User: The target is a type II toxin-antitoxin system PemK/MazF family toxin.

Target sequence: MRRGEIWWADLPAPAGRRPVVVLSRNEAYVIRQLVTVAPVTTRIRRIPTEVSLGSDDGLPKACVVSLDTITTIPRQSLTQPIGPLSTEKLAEVERALRFALDQRGPGL

Starting minibinder: QSVEEMEEEMFRLIRLMAAAGAKSMEEYRRAYRALEAQYVGPFRALQTRGLKRFLLEHMRHAAEWLQEEAAEEEEEEEEDRRGGRHHHQ

Reply: Every structure and binding outcome discussed here is computed rather than measured.

User: Should I prioritize F54R+H58N+M59A+H61N when choosing which binders to make?

Reply: No particular reason; predicted binding is about unchanged, so the starting design remains the current lead. The binder's Asn58 and Asn61 preserve hydrogen bonds to the target's Trp8 and Arg17, respectively, which may explain why reduced packing is tolerated.

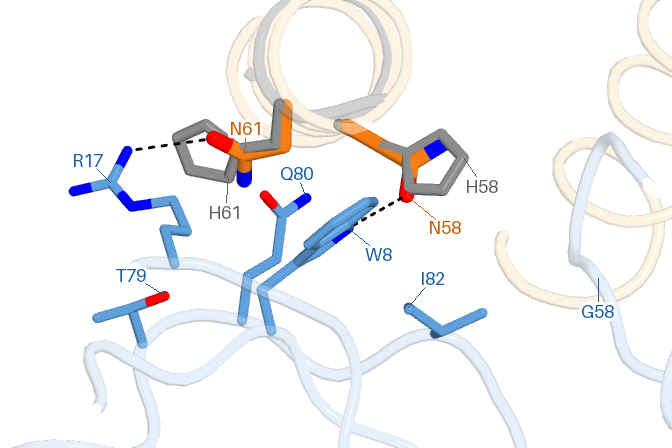
H61N and H58N, with old side chains gray, new ones orange and target residues blue, including Trp8, Arg17 and Gln80. Only one of the repeated predictions is pictured each time, with dashes for its possible hydrogen bonds; the description keeps to bonds found in a majority of the models.

User: Is the F54Y variant a stronger binder than the current lead, or a weaker one?

Reply: Neither; it is predicted to bind equivalently. Tyrosine keeps the ring against the target's Gln80 and Pro81 and adds a hydrogen bond to the latter's backbone, without evident benefit.

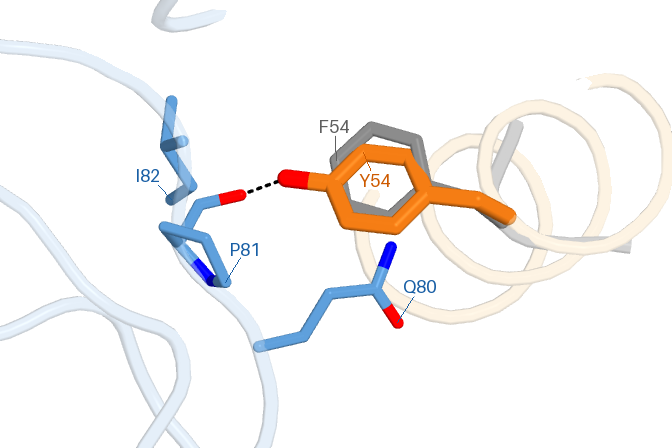
F54Y beside target Gln80, Pro81 and Ile82.

User: How's binding affected by R15Q+E57D+A62L+E68K?

Reply: It isn't, really, in the predictions. The binder's Gln15 and Lys68 gain hydrogen bonds to the target backbone, but the lysine also brings positive charge near the target's Arg18, possibly offsetting them.

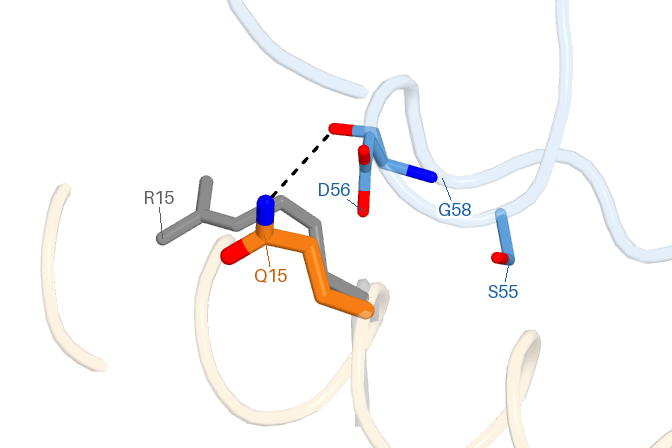
R15Q beside target Ser55, Asp56 and Gly58.

User: Estimate whether A19L+K23L+L66A+E76D improves, impairs, or maintains binding.

Reply: It likely impairs it, by a large predicted margin. The binder's Leu66, on helix 3, rests against the target's Pro60 and Lys61, whereas alanine only grazes the lysine. That lost packing is a plausible cause, though four substitutions come together.

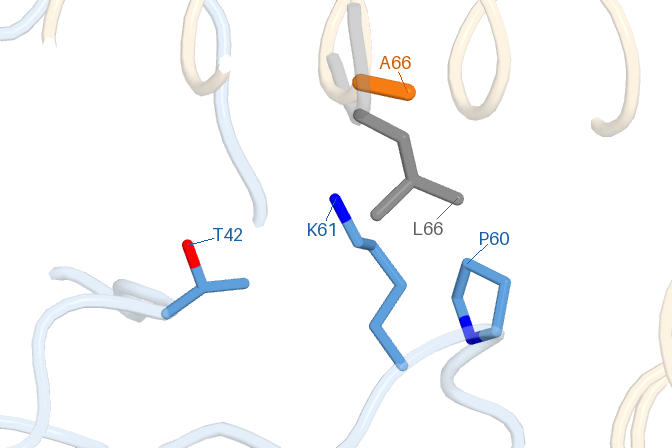
L66A beside target Thr42, Pro60 and Lys61.

User: Does the A22L+K23F+H61Y+E69M variant retain less affinity than the current lead?

Reply: Yes, it is predicted to retain far less. Methionine cannot reproduce the binder Glu69's salt bridge to the target's Arg18 or its hydrogen bonds to Thr41 and Thr42. H61Y also removes a hydrogen bond to the target's Arg17, and the pose shifts, so the blame may be shared.

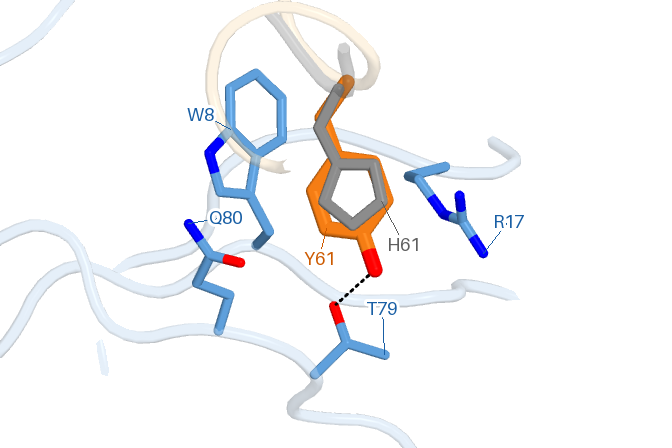
H61Y beside target Trp8 and Arg17.

User: Characterise the binding outcome of L46A+Q47E+E57Q+H61N.

Reply: Improved predicted binding, making this candidate the current lead. The binder's Gln57 settles against the target's Gln80, which glutamate only brushed. Its Asn61 still touches the target's Trp8 and hydrogen-bonds to Arg17, while loop positions 46 and 47 make no lasting contact. A neutral amide may fit position 57 better, but its effect is not isolated.

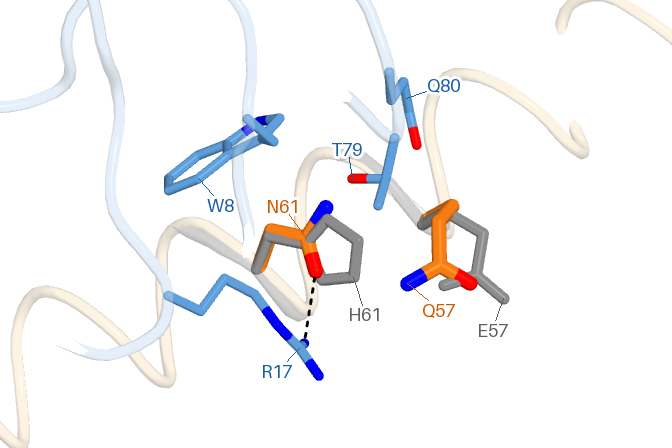
H61N and E57Q beside target Trp8, Arg17 and Gln80.

User: Should I prioritize L51A?

Reply: Yes; predicted binding rises, and L51A joins the current lead. Neither side chain at this helix 3 position steadily touches the target, yet the binder repositions. On helix 2, its Leu35 now meets the target's Pro60, and its Gln38 meets the target's Ser55 and hydrogen-bonds to the Leu59 backbone. Its Phe11 leaves the target's Pro81, Ile82 and Gly83. The smaller residue may act indirectly, by letting the helices settle differently.

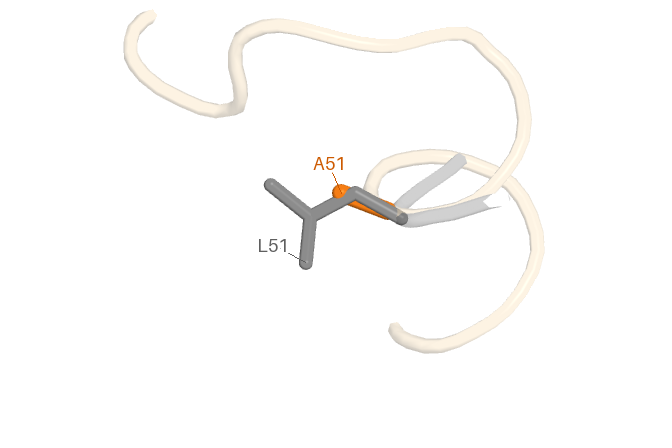
L51A, with no target residue near enough to draw.

User: Which better describes the E76Y variant: stronger than the current lead, or weaker?

Reply: Neither; modelled binding is equivalent. Tyrosine trades a salt bridge with the target's Arg43 for packing against it, suggesting that this charge is dispensable.

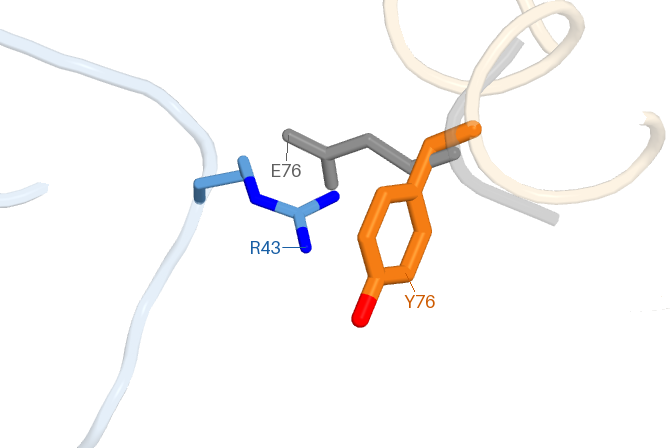
E76Y beside target Arg43.

User: How's binding affected by N61A+A62L+E72K+E76D?

Reply: Negatively, with a large predicted drop. E72K breaks a salt bridge to the target's Arg43 and puts positive charge near its Arg18. N61A removes hydrogen bonds to the target's Arg17 and Gln80, and the binder's Phe54 loses its contacts too. Charge reversal beside a basic patch probably contributes.

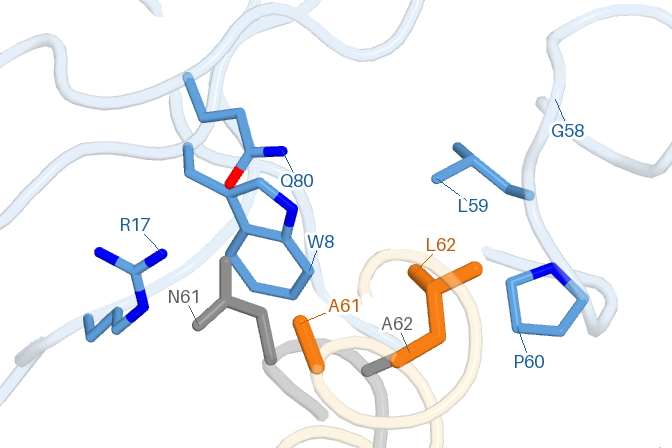
A62L and N61A beside target Trp8, Arg17 and Pro60.

User: Estimate whether N61W improves, impairs, or maintains binding.

Reply: It is expected to maintain it. Tryptophan spreads across the target's Trp8, Arg17, Thr79 and Gln80, perhaps compensating for the lost asparagine hydrogen bonds.

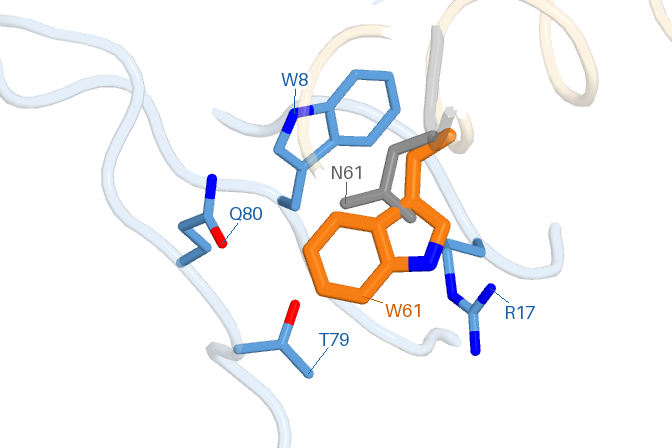
N61W beside target Trp8, Arg17, Thr79 and Gln80.

User: Does F54R+N61D+Q67E+E75A retain less affinity than the current lead?

Reply: No, computed affinity is about the same. The binder's Asp61 forms a salt bridge with the target's Arg17, while its Arg54 gives up the ring's packing. The other two positions stay off the interface.

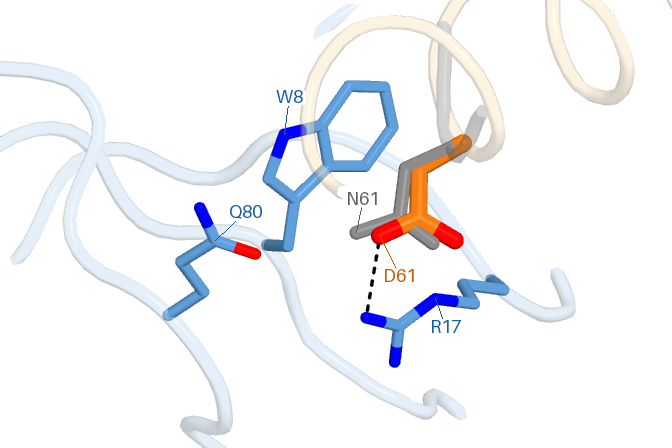
N61D beside target Trp8, Arg17 and Gln80.

User: Characterise the binding outcome of L16Q+M17L+L35A+D80E.

Reply: Severely impaired binding is predicted. L35A removes contact with the target's Pro60, the binder's Gln38 disengages, and its Phe11 returns to its earlier patch. This reverses the contact changes seen with L51A, suggesting that helix 2 engagement matters, although L35A is not tested alone.

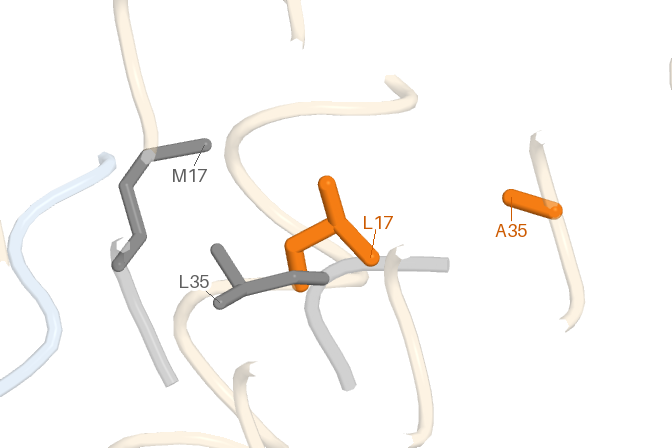
L35A and M17L, with the old binder overlaid on the new pose and no target residue near enough to draw.

User: Should I prioritize F54R?

Reply: No particular reason; predicted binding holds level. Packing against the target's Gln80 and Pro81 goes, but the hydrogen bond to Gln80 survives, presumably because it uses the binder's backbone.

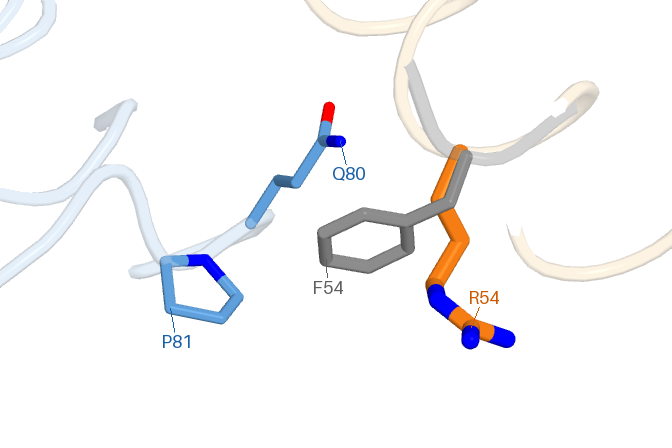
F54R beside target Gln80 and Pro81.

User: Is the N61F variant stronger or weaker than the current lead?

Reply: Neither, according to the predictions. Like tryptophan, phenylalanine exchanges hydrogen bonds for broader contact, here with the target's Trp8, Arg17 and Gln80.

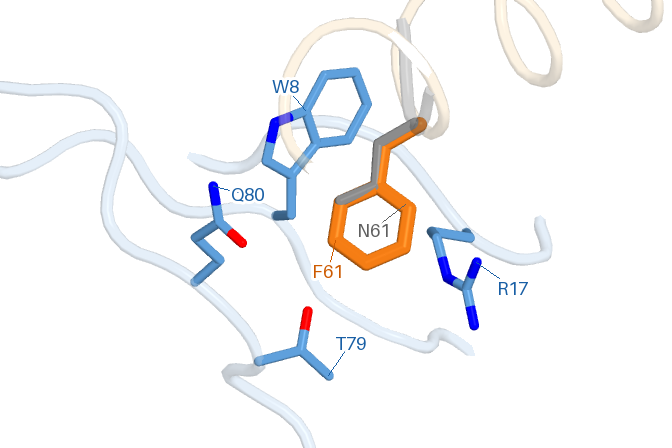
N61F beside target Trp8, Arg17 and Gln80.

User: How's binding affected by V3A+F54R+N61H+A62S?

Reply: Hardly at all, as modelled. The binder's His61 keeps a hydrogen bond to the target's Arg17, and its small Ser62 fits against the target's Trp8 and Pro60 as alanine does.

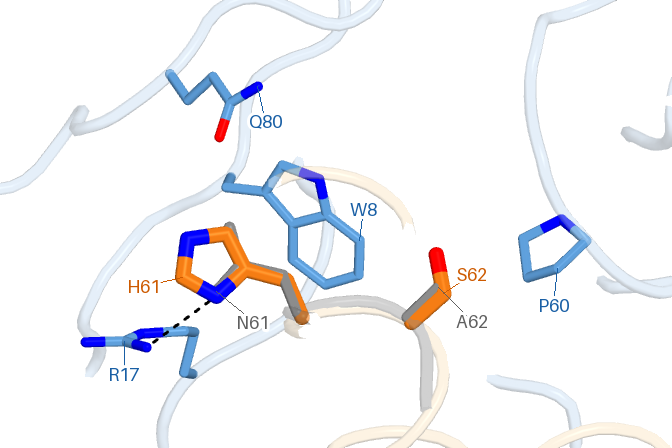
N61H and A62S beside target Trp8, Arg17 and Pro60.

User: Estimate whether L35N improves, impairs, or maintains binding.

Reply: It is predicted to maintain it. Asparagine replaces leucine's nonpolar contact with a hydrogen bond to the backbone of the target's Pro60. Reaching that residue, which alanine fails to do, may matter more than the kind of contact.

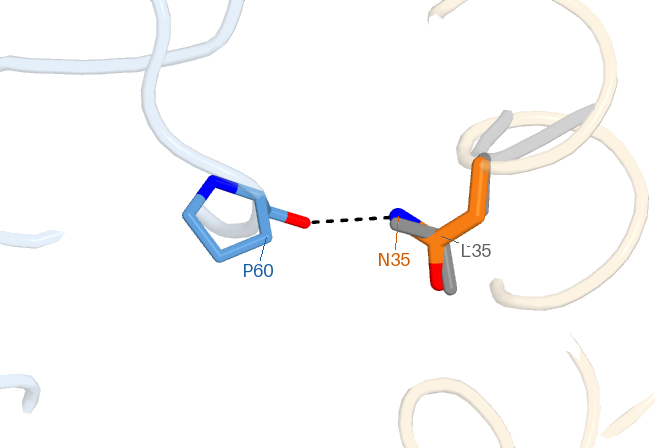
L35N beside target Pro60.

User: Does the E76Q variant retain less affinity than the current lead?

Reply: No, predicted affinity is similar. Glutamine loses the salt bridge but still lies against the target's Arg43, whose pairing with the binder's Glu72 may suffice.

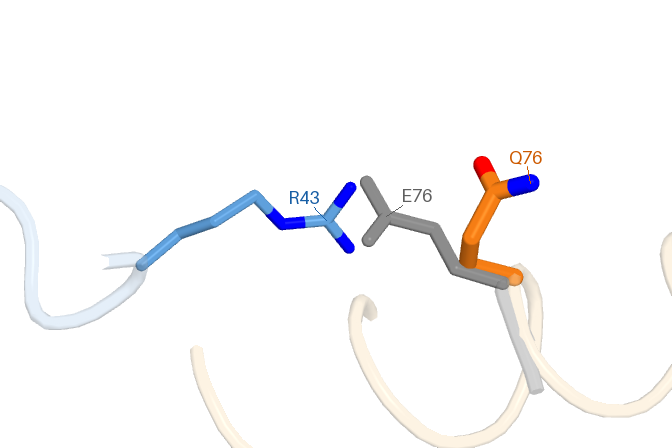
E76Q beside target Arg43.

User: Characterise the binding outcome of F54V+N61I+A62V+E76L.

Reply: Greatly impaired binding, as computed. The binder's Val54 loses hold of the target's Gln80 and Pro81, and its Ile61 lacks asparagine's hydrogen bonds. Three new beta-branched residues, which suit helices poorly, may also unsettle helix 3, but no single cause can be assigned.

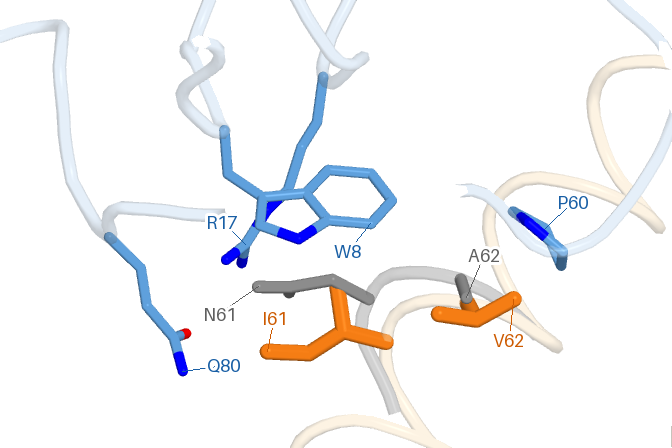
N61I and A62V beside target Trp8, Arg17 and Pro60.

User: Should I prioritize H58V?

Reply: No, deprioritize it; predicted binding falls sharply. The binder's His58 nestles against the target's Trp8 and Ile82 and hydrogen-bonds with the target's Trp8, Gly58 and Gln80. Valine only leans on that Gln80. Asparagine keeps the Trp8 bond in an earlier, tolerated candidate, so hydrogen bonding here is probably important.

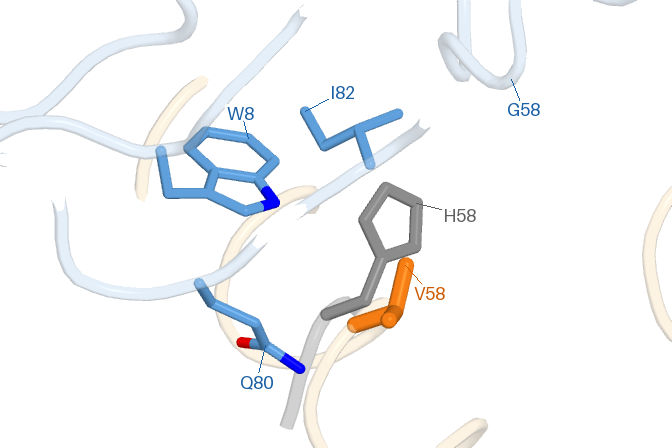
H58V beside target Trp8, Gly58, Gln80 and Ile82.

User: Which design is best overall?

Reply: The one carrying L46A+Q47E+L51A+E57Q+H61N. It is predicted to bind far better than the start, with a confidently modelled interface.

Final sequence: QSVEEMEEEMFRLIRLMAAAGAKSMEEYRRAYRALEAQYVGPFRAAETRGAKRFLLQHMRNAAEWLQEEAAEEEEEEEEDRRGGRHHHQ

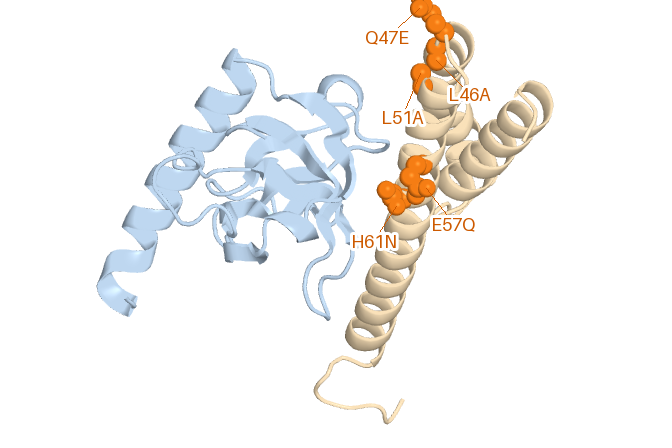
The final complex, with the target pale blue, the binder pale orange and side chains that differ from the start as orange spheres.

User: What does this target want from a binder?

Reply: The predictions favor a hydrogen-bonding side chain at binder position 58, facing the target's Trp8, and a small alanine at 51. Combined substitutions suggest keeping the binder's Leu66 against the target's Pro60 and Lys61, and its acidic Glu69 and Glu72 opposite the target's Arg18 and Arg43. They also support glutamine at binder position 57 and a residue at 35 that reaches the target's Pro60. The binder's Trp65 covers a broad patch including the target's Trp8, Pro19 and Val40, though it is never varied.

Binder positions 54, 61 and 76 are more permissive: 54 accepts an aromatic or arginine, while 61 and 76 accept polar or aromatic residues. The predictions argue against valine at 58 and, less directly, against alanine at 35 or 66, removing the charge at 69, reversing it at 72, or loading helix 3 with beta-branched residues.